# Mutating a helical minibinder against a bacterial ferritin-like protein

The starting design is a 67-residue minibinder that lays two helices against its target, a bacterial ferritin-like domain-containing protein. All structures and binding effects here are computational predictions, with no experimental measurements behind them.

Target sequence: MTPKRLKDIRKGLRTLHTLETMAANIYKYQISRRTTELNLQLITAMSNEMTHLQDFQSRLFEYGFKPSKFRFAYWIIGWALGFFSRLMGRKAVLKTGIWVETKAVHHYEELLREIEWDKETRKIIEKDQADEFGHIQRWKSFLK

Starting design: EKEKKELAKAFMAVFLLILIIILEYIMPKEDEDDDDDVKEFIAFAIEFLKDYLQLLKEDVEEEEEEE

Predicted starting complex, target first:
Amino acid sequence: MTPKRLKDIRKGLRTLHTLETMAANIYKYQISRRTTELNLQLITAMSNEMTHLQDFQSRLFEYGFKPSKFRFAYWIIGWALGFFSRLMGRKAVLKTGIWVETKAVHHYEELLREIEWDKETRKIIEKDQADEFGHIQRWKSFLK
Amino acid sequence: EKEKKELAKAFMAVFLLILIIILEYIMPKEDEDDDDDVKEFIAFAIEFLKDYLQLLKEDVEEEEEEE
Repeated sequence: MTPKRLKDIRKGLRTLHTLETMAANIYKYQISRRTTELNLQLITAMSNEMTHLQDFQSRLFEYGFKPSKFRFAYWIIGWALGFFSRLMGRKAVLKTGIWVETKAVHHYEELLREIEWDKETRKIIEKDQADEFGHIQRWKSFLK
Repeated sequence: EKEKKELAKAFMAVFLLILIIILEYIMPKEDEDDDDDVKEFIAFAIEFLKDYLQLLKEDVEEEEEEE
């Protein structure tokens, strides 16, 4: 494996891991104590993002890479978007989710195109990207 | 209730603007000695926050016109 390819994989895995840290935190702080269908689906989405986080943590470990040093900043960003969108109401919660997940899907696509992934990692990224698209469709359905 | 939503939005905007200022302050000026992912991750965070603030502004204007 060339040094350039290895560096690209490291950066890509760190990017995905960091973005999933933020996404999980967004949904975590959007969750309320209300017994609504939206709240149930936010809990499900948070749990799904946590599985993505674990997927990329495992891939980082298998490569011997450390996570990004700045994942904590993204954790704070996720908290802010989650908490404040919850206070702004249902429409804000849904629009924030759609917007963030749309950017994530595009980022996944770029990383899949630009980096020569091993077969196992590519399969994981593709599966996790499909989940993100599913979240978008669900949030759009709640808006209608 | 509307007042609470507007207060939350204003506070969020201020918080995110402060966060952008902090990120711009800590942005490394010297080039990468090491891994150099740091500069890129900070730059992406700044751009991401600026884009979200723009989204937030557009939603307000849209809601005011729906009445």

The binder's first helix rests on a largely hydrophobic target stretch from I76 to M88. Its second helix sets F41, F48 and Y52 against the target, while D37, E40, D51 and D59 form salt bridges to target R14, K11, K103 and K95, respectively. Mutations are always in the binder, and the starting design is the first running best.

## L to A at position 49, E to A at position 64

Is it true that these mutations would leave binding unaffected? No, predicted binding drops. In the second helix, L49 packs against target I77, which the short alanine cannot reach, and binder F48 loses I77 too. Position 64 has no lasting contact either way, so lost hydrophobic packing is the likelier cause, despite some new contacts elsewhere.

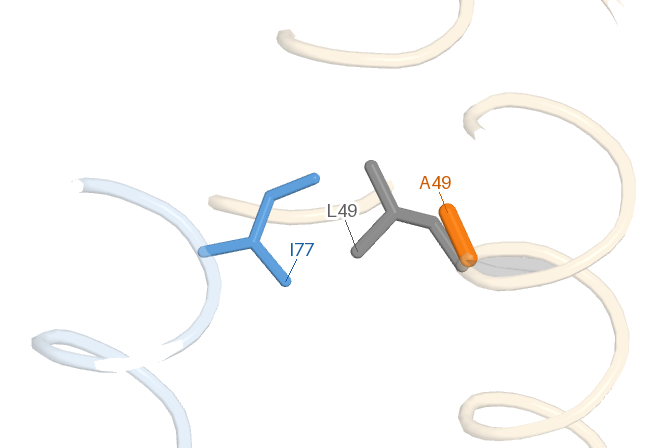
L to A at position 49 beside target I77, with the old side chain gray, the new one orange and target residues blue. Here and below, any dashes link polar atoms that lie close in one sampled model; the text counts only contacts that most of the models share.

## L to R at position 55, D to S at position 59

Does this pair favour binding or disfavour it? Neither, the prediction suggests, so the running best stays. Arginine packs on target W99 as leucine does, plausibly through its long aliphatic stem. Serine gives up the salt bridge to target K95, which therefore looks dispensable here.

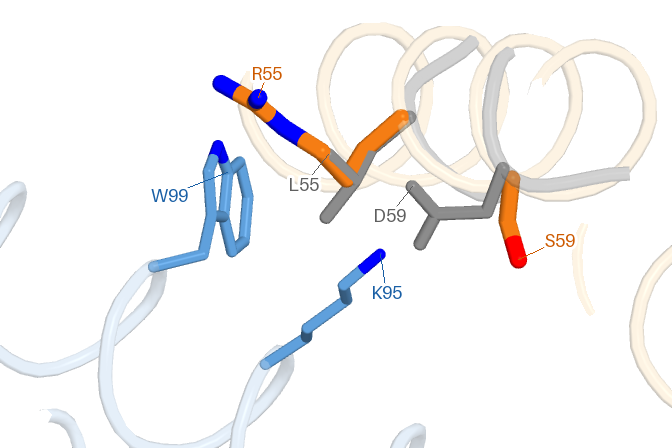
L to R at position 55 and D to S at position 59, with target K95 and W99.

## L to H at position 16, D to K at position 51

True or false: these mutations make a weaker binder. True, it is predicted to be far weaker, with no reliable placement on the target. Histidine brings polarity to a first-helix site that packs on target L81. Lysine puts a positive charge where D51 pairs with target K103. Either could be responsible.

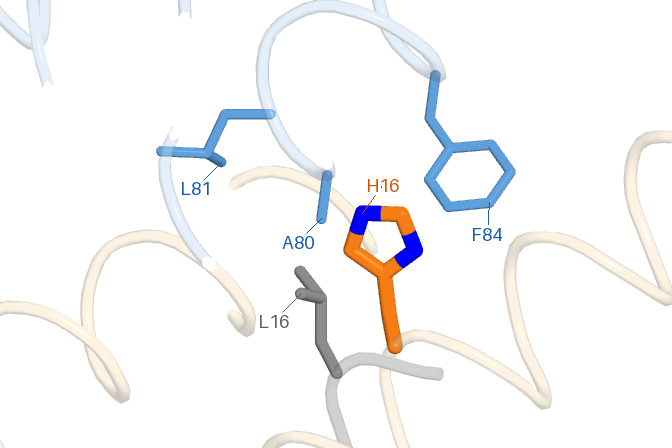
L to H at position 16, with target A80, L81 and F84.

## Y to L at position 52, E to D at position 62

Is this mutant a weaker or stronger partner for the target? Much weaker, by prediction, and its binding mode is uncertain. Y52 packs on target L81, T96 and W99 and hydrogen-bonds to T96, whereas leucine has neither ring nor hydroxyl. E62 has no stable contact, making the tyrosine's loss the main suspect.

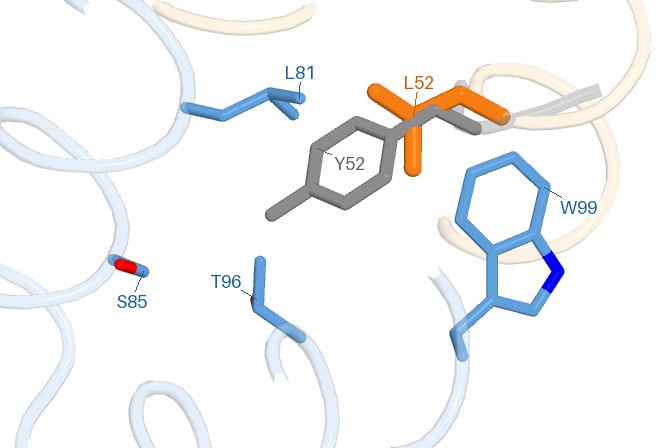
Y to L at position 52, with target L81, S85, T96 and W99.

## D to E at position 35, L to F at position 49

Would this mutant be a stronger or a weaker candidate? Far weaker in predicted binding, with no dependable docked structure. D35 only grazes target R14, and glutamate keeps its charge. The bulkier phenylalanine may not fit where L49 meets target I77, though the mutations are not separated.

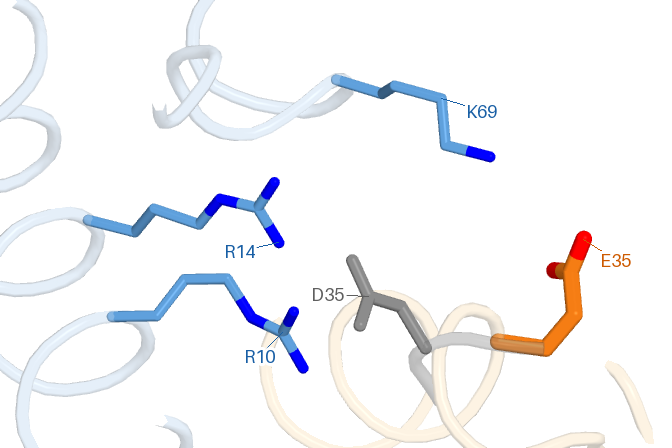
D to E at position 35, laid onto the earlier design's pose, with target R10, R14 and K69.

## F to E at position 11, I to L at 26, F to L at 48, Y to E at 52

Is this mutant worse at binding than the running best? Yes, it is computed to be far worse and cannot be placed confidently. Glutamates replace rings that pack on target F84 (binder F11) and target L81, T96 and W99 (binder Y52), and charge probably suits neither patch. Position 48 also shrinks beside target M22 and W99, while I26 only brushes target F70.

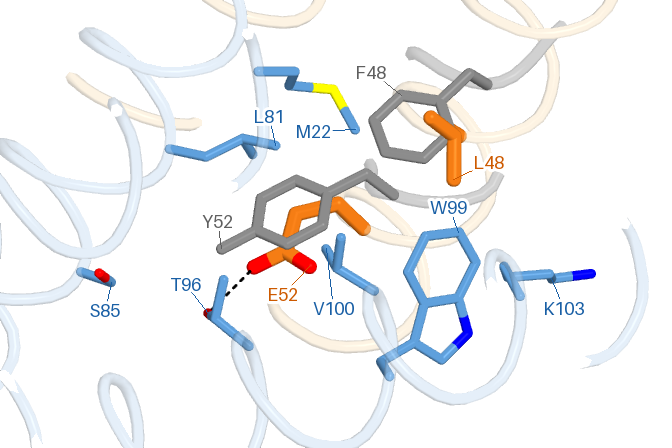
F to L at position 48 and Y to E at position 52, with target residues including M22, L81, T96 and W99.

## F to L at position 15, F to W at position 41

Would these mutations leave binding unchanged? No, modelled binding falls sharply. In the first helix, F15 spans target I76, W79, A80 and F84, but leucine keeps only F84. W41 retains the phenylalanine's contacts, adding target F70 and a hydrogen bond to target S68. Those additions do not rescue the mutant.

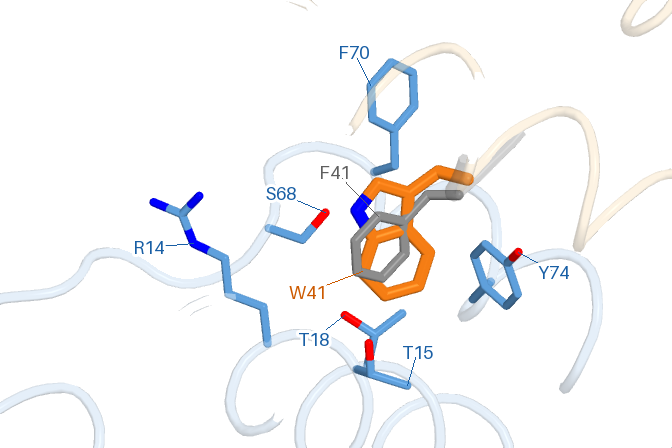
F to W at position 41, with target R14, T15, T18, S68, F70 and Y74.

## F to L at position 15, E to A at position 66

Does this pair help binding or hinder it? It hinders predicted binding. L15 again reaches only target F84, and position 66 makes no lasting contact before or after, which points to the lost ring. The drop is smaller than with W41, suggesting that tryptophan carries its own cost, one its contacts do not explain.

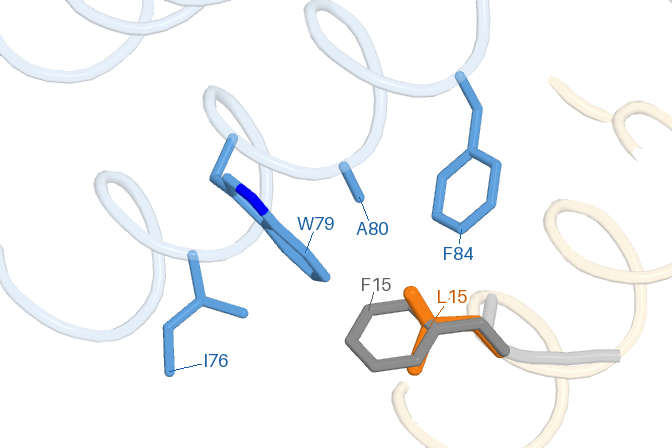
F to L at position 15, with target I76, W79, A80 and F84.

## M to Q at position 12, E to K at 40, L to F at 49, L to M at 55

True or false: this set weakens binding. True, greatly so in the prediction, which finds no trustworthy pose. Glutamine adds polarity where M12 meets target L81 and F84, and lysine reverses the charge facing target K11. Phenylalanine may again crowd target I77. Methionine beside target W99 seems milder, but blame cannot be assigned.

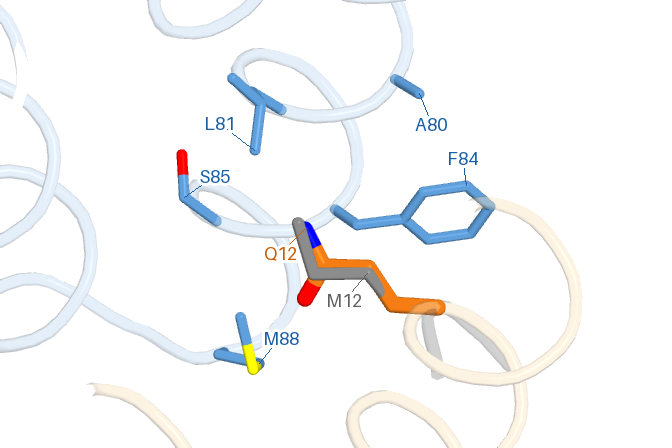
M to Q at position 12, with target A80, L81, F84, S85 and M88.

## K to V at position 5, L to I at 19, D to L at 37, E to K at 63

Is this mutant a weaker or stronger partner? Much weaker, the model indicates. L37 packs on target K11 but forfeits the aspartate's salt bridge to target R14, and binder F41 loses target T18. Position 5 still meets target M88, position 19 still grazes target I76 and I77, and position 63 stays clear. The missing charge pair is the most visible explanation.

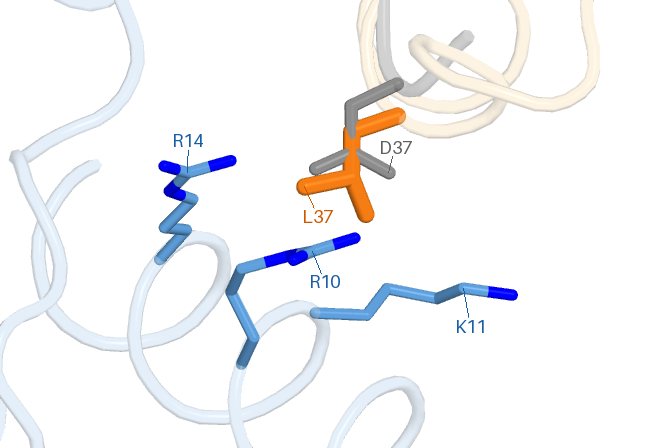
D to L at position 37, with target R10, K11 and R14.

## F to Y at position 15, L to Y at 19, L to K at 49, D to E at 59

Would this be a stronger or a weaker candidate? Far weaker, as computed. The binder adopts a different pose in which none of the mutated residues holds a steady target contact. Hydroxyls and a charge on the face that covers target I76 and I77 probably spoil the hydrophobic fit. Position 59 also loses target K95.

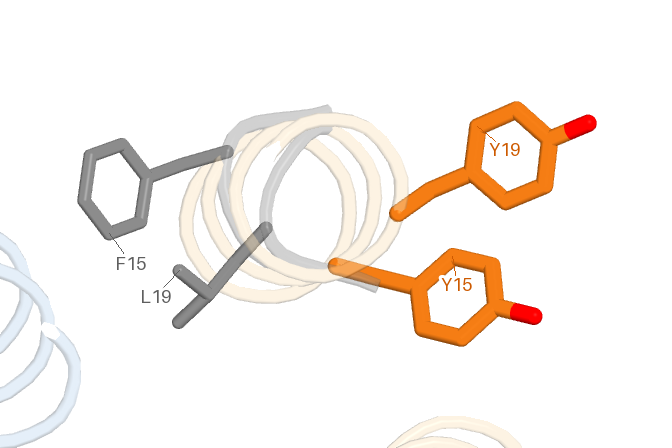
F to Y at position 15 and L to Y at position 19, with the old binder laid onto the new pose and no target residue close enough to draw.

## D to Y at position 51, E to F at position 63

Does this mutant bind worse than the running best? Yes, far worse by prediction, and its placement is unresolved. Tyrosine removes the charge that pairs with target K103 and adds bulk beside target W99. E63 has no stable contact. Both replacements of D51 accompany a lost pose, suggesting that the aspartate matters.

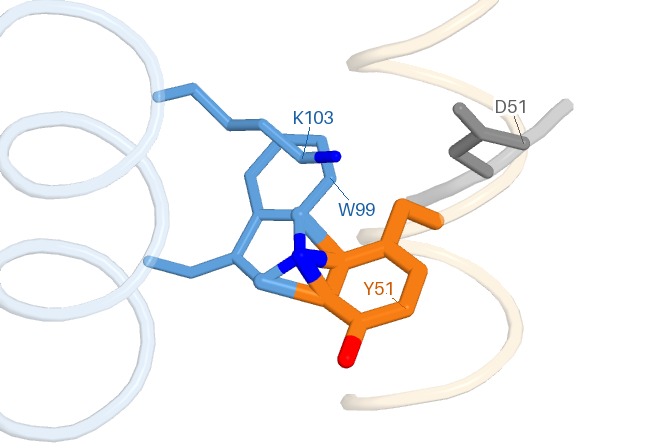
D to Y at position 51, with target W99 and K103.

## A to K at position 8, Y to K at position 52

Is it true that this pair would leave binding unaffected? No, predicted binding collapses, leaving no convincing pose. One lysine replaces the small A8 against target L87, and the other replaces the ring against target L81 and W99. Both sites probably suit a long, charged side chain poorly.

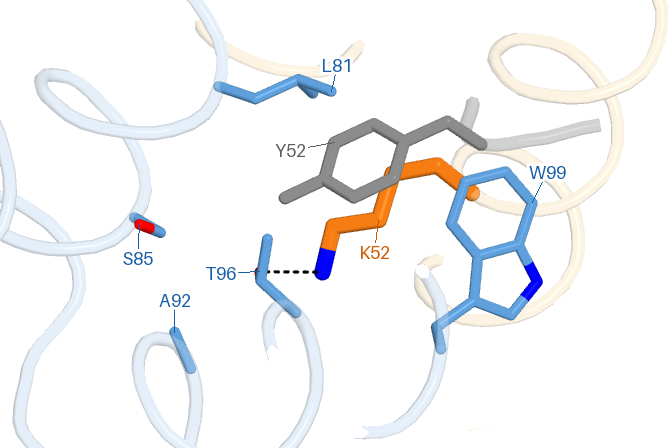
Y to K at position 52, with target L81, S85, A92, T96 and W99.

## M to L at position 12, M to E at 27, F to T at 41, F to L at 48

Does this set favour binding or disfavour it? It favours predicted binding, and the mutant becomes the running best. L12 keeps target F84 and trades L81 for A80, while loop position 27 stays off the target. T41 gives up most of the phenylalanine's packing but keeps target Y74, including the backbone hydrogen bond. L48 retains target M22, W99 and K103, releasing I77 and L81.

Nearby, binder D37 gains a salt bridge to target R10, and binder F44 reaches target T15 and H107. Smaller side chains may let the second helix settle better, though no single mutation can take the credit.

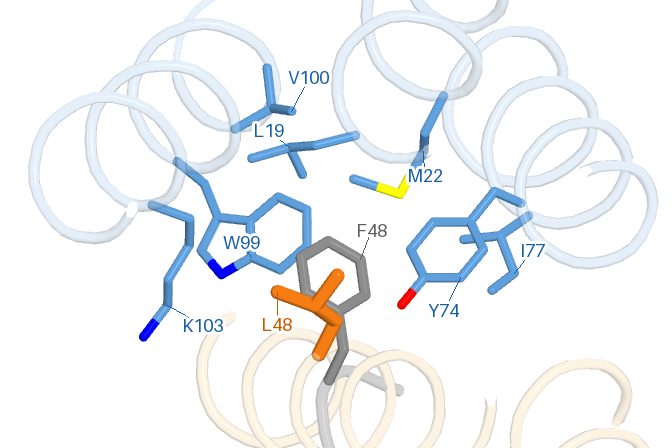
F to L at position 48, with target residues including M22, I77, W99 and K103.

## K to R at position 9, E to I at position 40

True or false: these mutations make a weaker binder. False, it is predicted to be stronger and becomes the running best. R9 packs on target M88 as lysine does. E40 only grazes target K11 in the previous design, whereas isoleucine packs against it, probably along its aliphatic stem. Binder T41 gains a hydrogen bond to target S68, and binder F44 picks up target L19. Either mutation may drive the gain.

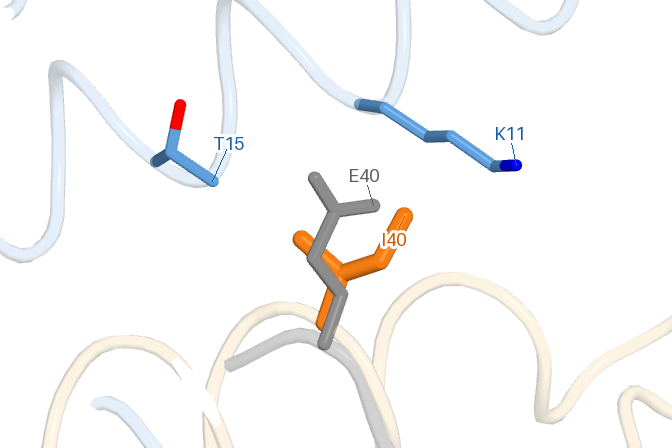
E to I at position 40, with target K11 and T15.

## F to M at position 15, D to Y at 37, I to V at 42, L to R at 56

Is this mutant a weaker or stronger partner? Far weaker, the prediction says, with no credible pose. It removes the ring on target I76, W79 and A80, along with the charge that pairs with target R10 and R14. It also shortens the side chain on target F70 and puts a charge by target M88. These losses may compound.

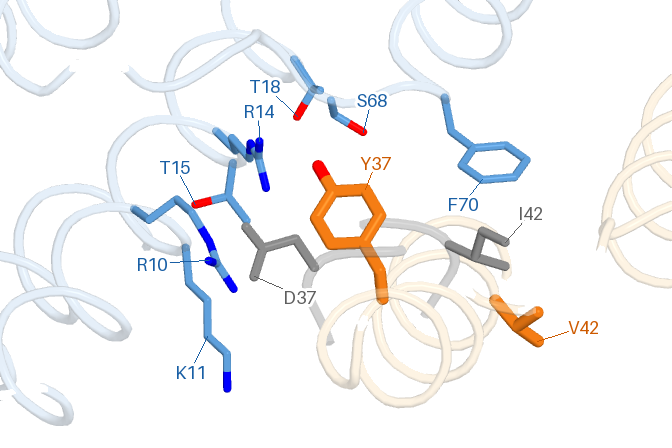
D to Y at position 37 and I to V at position 42, laid onto the earlier design's pose, with target residues including R10, R14 and F70.

## What this target wants from a binder

The best design carries R9, L12, E27, I40, T41 and L48. Its predicted binding is far better than the start's, and its modelled interface is confident.

Final design: EKEKKELARAFLAVFLLILIIILEYIEPKEDEDDDDDVKITIAFAIELLKDYLQLLKEDVEEEEEEE

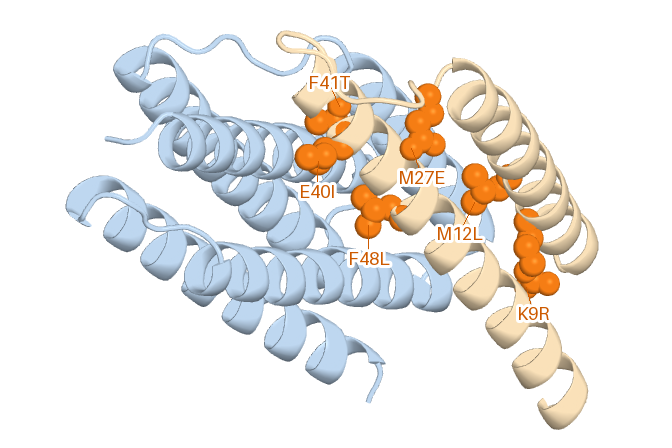
The final complex, with the target pale blue, the binder pale orange and side chains that differ from the start as orange spheres.

The predictions favor a hydrophobic core: binder F15 over target I76, W79 and A80, leucines at 12 and 16 along that same helix, L49 on target I77, and Y52 against target L81, T96 and W99. They also favor aspartate at binder position 37, facing target R10 and R14, and at 51, facing target K103. The best design pairs the smaller T41 and L48 with a hydrophobic I40, while positions 55 and 59 appear tolerant.

The predictions argue against putting charged or polar residues into the core, resizing L49, enlarging position 41, or replacing F15, Y52, D37 or D51. Because every mutant combines mutations, these preferences remain inferences.